# Mutating a minibinder against a Hamadaea MmcQ/YjbR family protein

The target, an MmcQ/YjbR family DNA-binding protein from Hamadaea: MSDAQTARRLGLELPEAEDHSSAGFVQLRVRGKQFAWTFLDRAEPSGPREPEINVLAIRCTAADKQALLASDAEKFFTTDHYRGFPAILVRLAKVDDDELRELLIEGWRCQVPKKLAKEFDARHGA

The starting design, a minibinder of 89 residues: MTFEEFRRELIELYRLVRERNRNNPEIAALLKDKEESVERAGILEFNFDFSYLEYILEKTDPDDEEVRRLFRRLRRLHREFDRYVERRR

Backbone model:
């Protein structure tokens, strides 16, 4: 079982990760590009989307998105707001910290130059 | 207000991108919910969704200067309301 505080901590371990989080949400960027952020849900039809702290959006490839959605609907989902966008919504209470760490690494990888990703993989046994 | 100016410029950018890419179903899918909800969107949503805009722009013609100029204005506005979002915590 994981949570938003754990997601923030694990994501900030990644090279050059930037913390743009607040008390009500997580937002992690690398080189100015966000790779993980709290899902904004529309509770009121006429209003703006608001944070759902128990769900984290994480960048991913389109191929990984489809694989994750097919693998476990209790952990992973998407919405019309995310149609065609390479990000997966993760129910944090349904994943463990090791799963979350791997998801965050892949999100970070989506936003960094290939050189930085290769250097990271060399240090971590890719 | 900076985010109201952002909303107006974003609506115009969505219109141009749709018009110039109307034969592209991938772009149409990316725009659909954004266009339907832009009037209801709050500043936090605009802040988080800037990466969607970047992704959409990657699929457009890099030589379309009208689209690129609008995006550059939106990027400047987005940086300004990053500070506003921090103050809302």
């Amino acid at each position: 079982m994981s949570d938003a505080q754990t997601a923030r901590r694990l994501g900030l371990e990644l090279p050059e990760a930037e913390d743009h989080s607040s008390a009500g949400f997580v937002q992690l960027r690398v080189r100015g590009k966000q790779f993980a952020w709290t899902f904004l849900d529309r509770a009121e039809p006429s209003g703006p989307r608001e944070p759902e702290i128990n769900v984290l959006a994480i960048r991913c490839t389109a191929a990984d998105k489809q694989a994750l959605l097919a693998s476990d609907a209790e952990k992973f989902f998407t919405t019309d707001h995310y149609r065609g966008f390479p990000a997966i919504l993760v129910r944090l209470a349904k994943v463990d910290d090791d799963e979350l760490r791997e998801l965050l690494i892949e999100g970070w990888r989506c936003q960094v130059p290939k050189k930085l990703a290769k250097e990271f993989d060399a240090r971590h046994g890719a | 207000m900076t985010f109201e100016e952002f909303r107006r410029e974003l609506i115009e950018l969505y219109r141009l991108v749709r018009e110039r890419n109307r034969n592209n179903p991938e772009i149409a899918a990316l725009l659909k919910d954004k266009e339907e909800s832009v009037e209801r969107a709050g500043i936090l949503e605009f802040n988080f969704d800037f990466s969607y805009l970047e992704y959409i722009l990657e699929k457009t013609d890099p030589d379309d200067e009208e689209v690129r100029r609008l995006f550059r204005r939106l990027r400047r506005l987005h940086r300004e309301f990053d500070r506003y979002v921090e103050r809302r915590r």

All structures and outcomes here are computed, and experiments might show different effects on binding.

The site offers aromatic and aliphatic surface at target F25, W37, L40, Y82 and F85, along with polar Q27, Q34 and H81 and several arginines. Binder helix 3 supplies most of the starting contacts: L44 and F48 lie against target F25 and L40, Y52 and Y55 meet target F85, and E45 forms salt bridges with target R42 and R49. From helix 2, binder D33 and K34 hydrogen-bond to target H81, while binder D82 in helix 4 pairs with target R29.

Each candidate is made from the running best, initially the starting design. Mutations always refer to the binder.

## N47F, F48V and S51E

With N47F, F48V and S51E, predicted binding is reduced. Phenylalanine at 47 cannot keep the asparagine's hydrogen bond to target Q27. The smaller V48 also loses Q27, though it still meets target F25, W37 and L40. Binder E51 gains a salt bridge to target R59 and a hydrogen bond to target Q111, apparently too little to compensate.

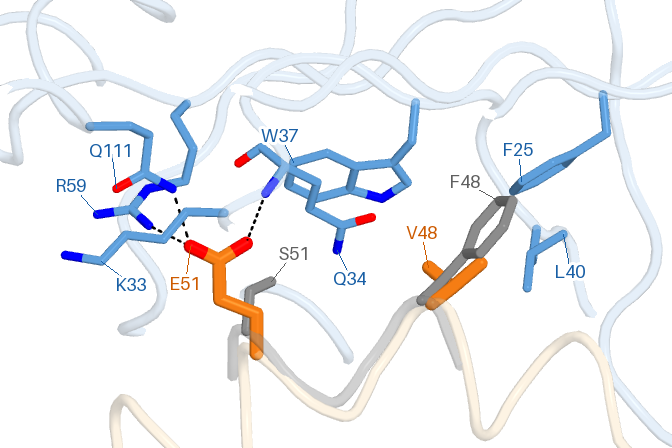
F48V and S51E, with old side chains in gray, new ones in orange, and target residues including F25, Q34, W37 and R59 in blue. Each close-up shows one of several predicted models, with close polar atoms joined by dashes; the text counts only contacts that most of the models share.

## A29Y, A41V and L44M

The candidate carrying A29Y, A41V and L44M scores below the running best. Binder L44 sits against target F25, L40 and P51, whereas methionine only grazes F25 and L40, so branched leucine may fit this patch better. Binder Y29 merely brushes target R83 despite its added bulk, and V41, in a loop, finds no lasting partner.

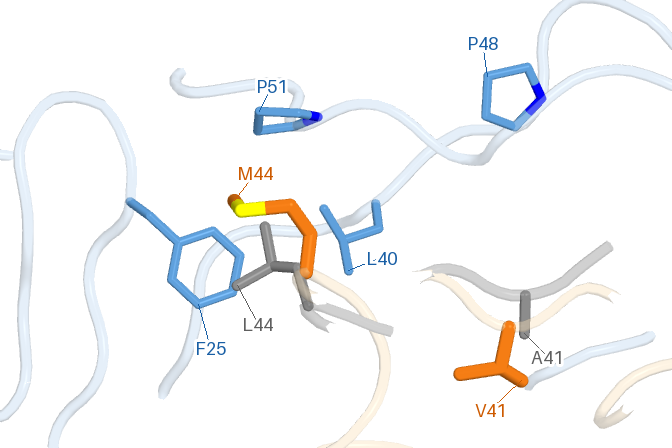
L44M and A41V with target F25, L40, P48 and P51.

## E45A and Y52K

Computed binding goes down sharply with E45A and Y52K. No reliable bound arrangement emerges, leaving only the old contacts to interpret. Alanine removes the charge that pairs with target R42 and R49, and lysine replaces a ring resting on target H81, Y82 and F85. Either loss could matter.

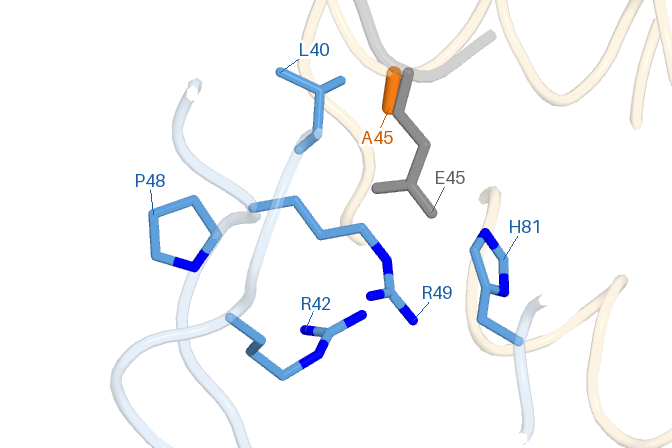
E45A with target L40, R42, R49 and H81.

## A29D, A41V and F48N

A29D, A41V and F48N bring a large decrease in predicted affinity. Binder D29 gains a salt bridge to target R83, and V41 again has no stable contact. Binder N48 hydrogen-bonds to target Q34 and W37 but gives up the ring's packing against target F25, Q27 and L40. New polar bonds seem a poor exchange for covering that largely nonpolar surface.

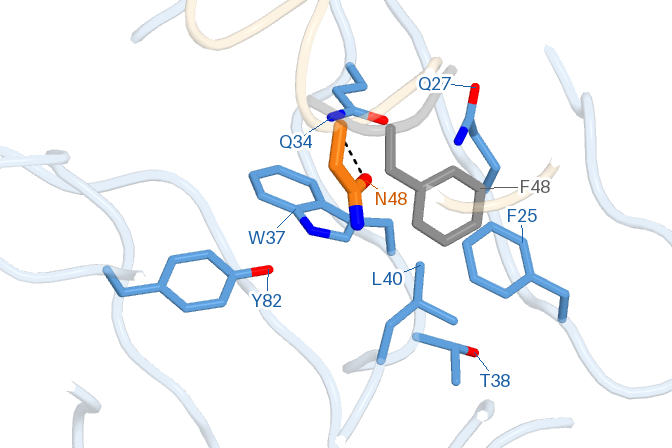
F48N among target F25, Q27, Q34, W37 and L40.

## E45I and E86D

Combining E45I with E86D greatly reduces predicted binding, and the binder's placement becomes uncertain. Isoleucine cannot reproduce the salt bridges to target R42 and R49. Since binder E86 only skims target H20 beforehand, position 45 is the likelier cause, though the pair does not isolate it.

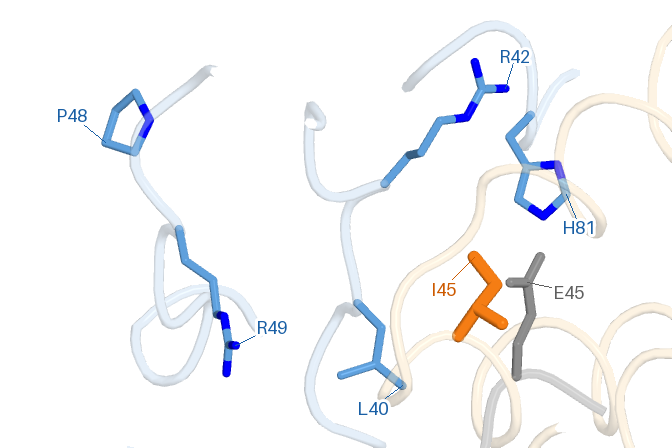
E45I beside target L40, R42, P48 and R49.

## K34N, F48S and D49H

With K34N, F48S and D49H, the candidate scores far below the running best. The binder shifts, and its S48 lies by target F39, H81 and Y82, without the former packing on target F25, W37 and L40. Binder N34 and H49 both touch target H81, but N34 loses the lysine's bond to its backbone and H49 loses the aspartate's hydrogen bond. Removing the large ring plausibly lets the helix slide.

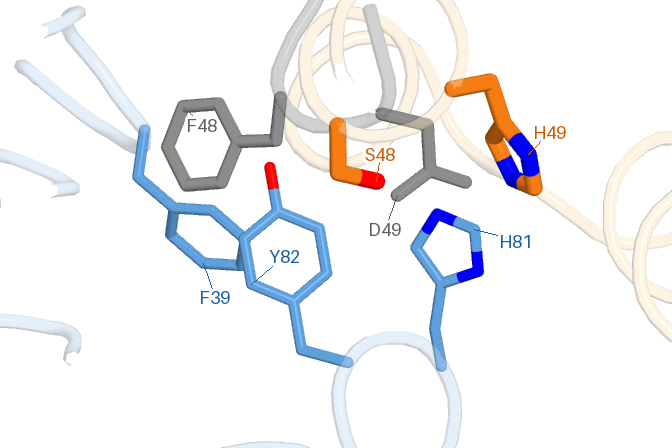
F48S and D49H with target F39, H81 and Y82, the old binder superimposed on the new pose.

## E45D, F48R and E54D

Predicted affinity decreases steeply on introducing E45D, F48R and E54D. The complex is too uncertain to supply new contacts. Aspartate keeps the charge at 45 but has less reach toward the target arginines, while arginine at 48 would bring a charge beside target F25, W37 and L40. Binder E54 has no persistent contact to lose.

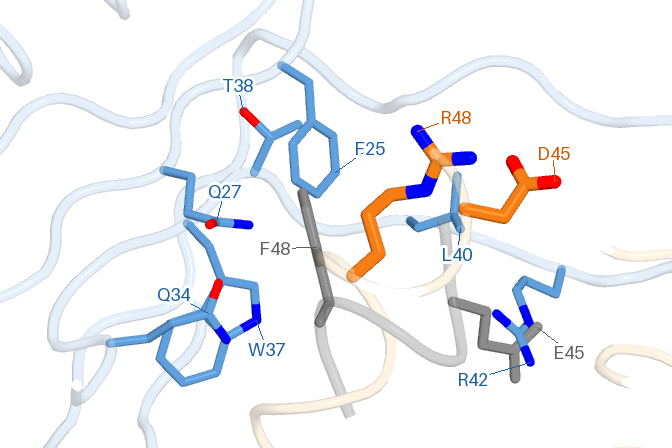
F48R and E45D with target F25, W37, L40 and R42.

## K34Q, D49H and E54R

After K34Q, D49H and E54R, computed binding goes down heavily, with no dependable placement of the binder. Binder K34 and D49 both hydrogen-bond to target H81 in the running best, so replacing them together may undo that polar cluster. E54R also adds positive charge to a binder facing an arginine-rich site.

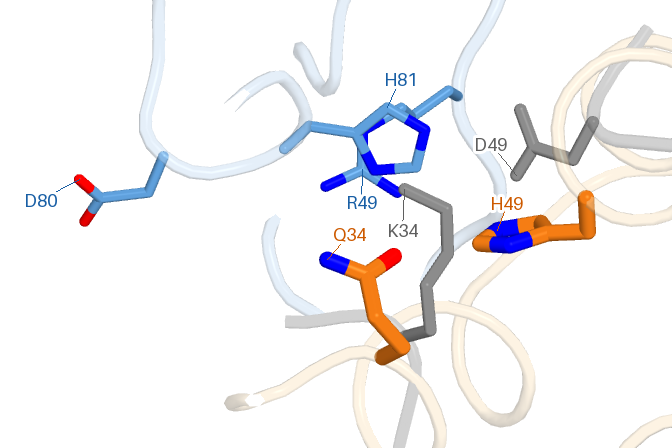
K34Q and D49H with target R49, D80 and H81, the candidate superimposed on the earlier pose.

## K34Q, R40A and Y52Q

Predicted binding is much reduced by K34Q, R40A and Y52Q. The binder adopts a different pose, in which its Q34 has left target H81 and its Q52 meets target Q34 and L40 instead of H81, Y82 and F85. R40A removes a possible repulsion with target R42, but also packing and a hydrogen bond to the backbone of target P45. Together these losses may leave too little to hold the original orientation.

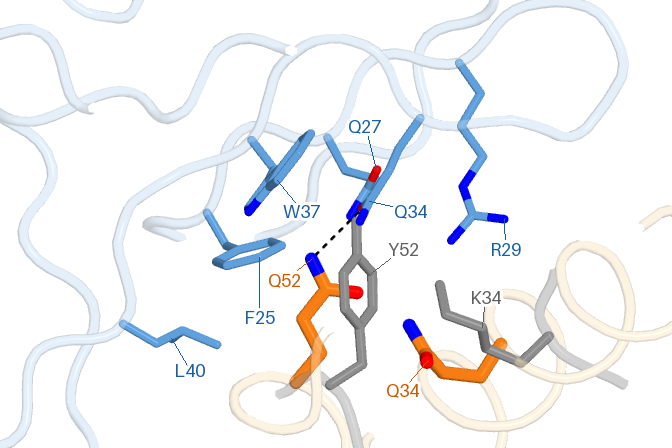
Y52Q and K34Q with target R29, Q34 and L40, the old binder overlaid on the new pose.

## E45Q and Y55M

The E45Q and Y55M candidate scores far below the running best and yields no trustworthy pose. Glutamine resembles glutamate in size but cannot form its salt bridges. Methionine removes the flat ring lying on target F85 and P86, so both charge pairing and packing may suffer.

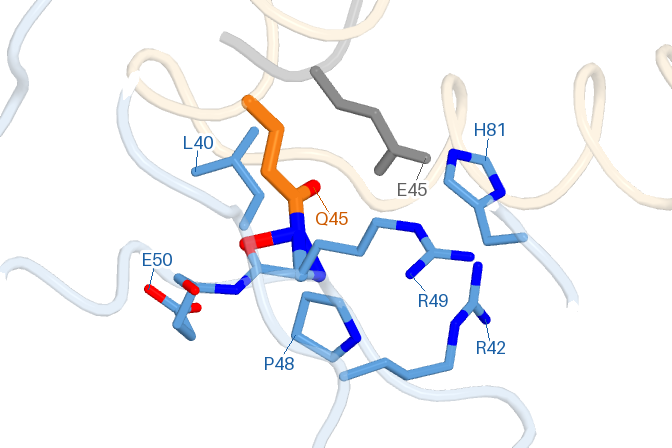
E45Q near target R42, R49, E50 and H81.

## E45A and R89A

With E45A and R89A, predicted affinity decreases. Binder A45 has no salt bridges and only grazes target L40, while A89 loses a faint contact with target S22. The setback is smaller than with E45A and Y52K, suggesting that the lysine contributes there and that losing the glutamate need not prevent docking.

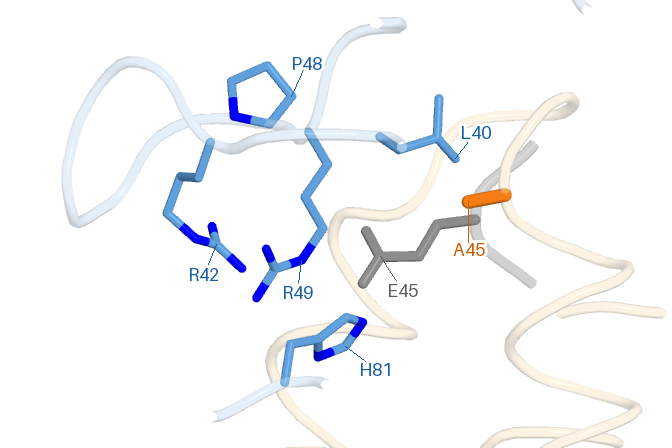
E45A alongside target L40, R42, P48 and R49.

## Y52F and K59E

Y52F and K59E improve predicted binding, and both pass into the new running best. Without the hydroxyl, binder F52 loses the hydrogen bond to target Y82, and its packing narrows to target F85. In helix 2, binder D33 trades its bond to target H81 for a salt bridge with target R83, binder L30 also meets R83, and binder S37 bonds to target R49.

Binder E59 makes no lasting contact, although its negative charge may suit the basic site at a distance. The contacts do not settle which mutation is responsible.

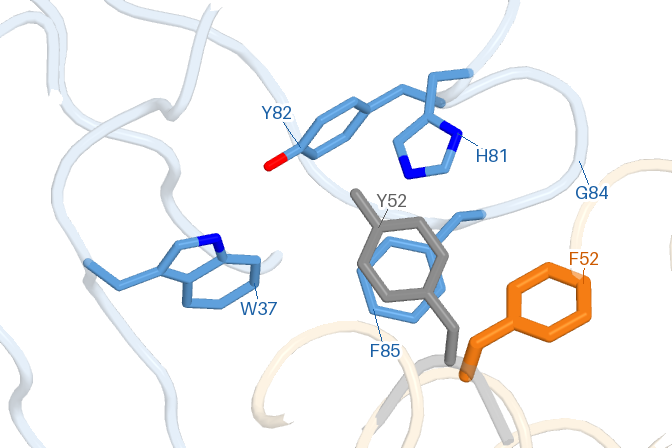
Y52F with target W37, H81, Y82 and F85.

## E45N and D82A

Computed binding goes down a long way with E45N and D82A, and the bound arrangement is unresolved. In the running best, binder E45 pairs with target R49 and binder D82 with target R29. Neutralizing both probably releases attachments on separate helices at once.

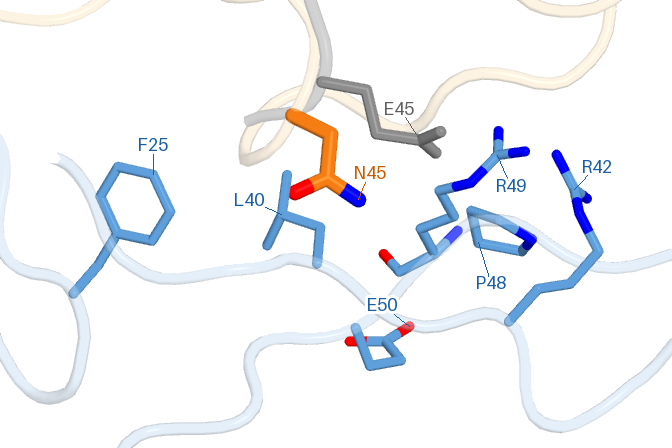
E45N with target L40, R42 and R49, the candidate overlaid on the earlier pose.

## S37V, S51R and Y55F

S37V, S51R and Y55F leave predicted binding strongly reduced. Valine cannot keep the serine's hydrogen bond to target R49, and binder L30 and D33 lose their hold on target R83. Binder R51 retains target Q34 and F85 and adds W37, while F55 keeps the tyrosine's packing. The bulky, positive arginine may disturb the fit, but the local contacts alone do not explain so large a drop.

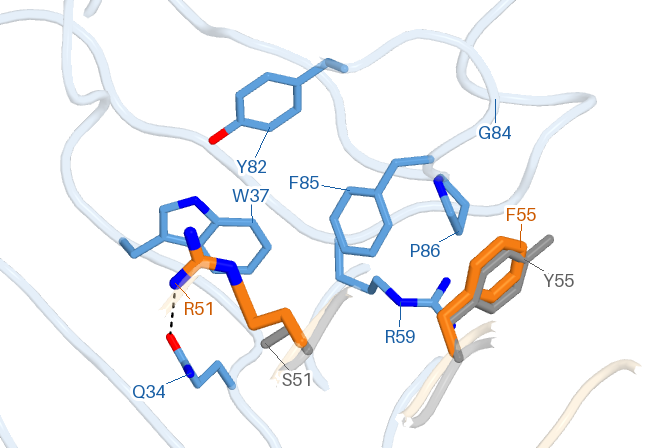
S51R and Y55F with target Q34, W37, R59, F85 and P86.

## N47P, F71L and H78Q

Predicted affinity increases with N47P, F71L and H78Q, and all three join the running best. Binder P47 exchanges hydrogen bonds to target R29 and Q34 for packing against target Q27 and Q34. Proline often disrupts helices, but near the start of helix 3 its rigid ring may help position its neighbors: binder F48 gains packing on target W37, and E45 gains a bond to target H81 while losing one to the backbone of target R49.

In helix 4, position 71 still lacks a stable target contact and 78 still only brushes target R29 and G32. Proline is thus a plausible contributor, though not an isolated one.

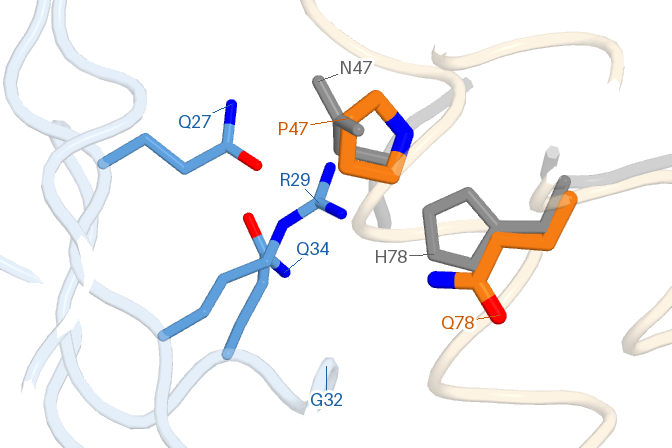
N47P and H78Q with target Q27, R29, G32 and Q34.

## L44I, E45L and F48Y

Carrying L44I, E45L and F48Y, this candidate scores far below the running best. Binder L45 still lies against target L40 and R49 but loses the salt bridge to R49 and the hydrogen bond to target H81. Binder I44 swaps target L40 for P51, and Y48 keeps its aromatic neighbors while adding a bond to the backbone of target H81. Binder S51 also loses its hydrogen bond to target Q34. With much of the packing preserved, the lost polar contacts are a reasonable explanation.

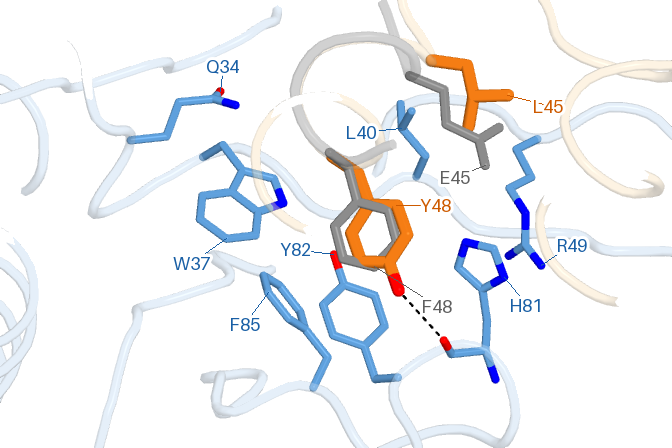
F48Y and E45L among target W37, L40, R49, H81 and Y82.

## The resulting design

The overall best carries N47P, Y52F, K59E, F71L and H78Q. It scores far above the starting design, and its interface is predicted with confidence.

Its sequence: MTFEEFRRELIELYRLVRERNRNNPEIAALLKDKEESVERAGILEFPFDFSFLEYILEETDPDDEEVRRLLRRLRRLQREFDRYVERRR

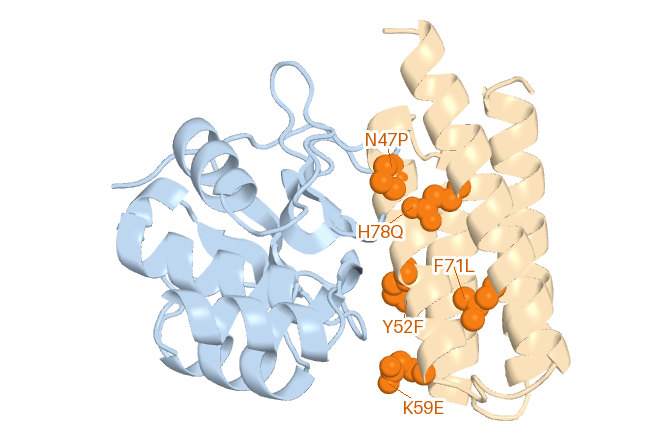
The whole final complex, with the target in pale blue, the binder in pale orange and side chains that differ from the start as orange spheres.

## What this target wants from a binder

The predictions favor a nonpolar face on binder helix 3: leucine at 44 against target F25 and L40, phenylalanine at 48 among target W37, H81, Y82 and F85, and aromatic rings at 52 and 55 on target F85. Compact residues fit between them, with proline at 47 against target Q27 and Q34, and serine at 51 hydrogen-bonding to that same Q34.

Around this face, the favored design sets acids opposite basic residues: binder E45, D33, D82 and E58 pair with target R49, R83, R29 and K33, respectively. Binder K34 holds the backbone of target H81.

The predictions argue against small or charged replacements for binder F48, lysine or glutamine at 52, and long charged residues at 51. Every candidate replacing binder E45 also has lower computed binding, even with aspartate or glutamine. Because the mutations come in groups, these preferences are inferences, best supported by the recurring patterns at binder positions 45 and 48.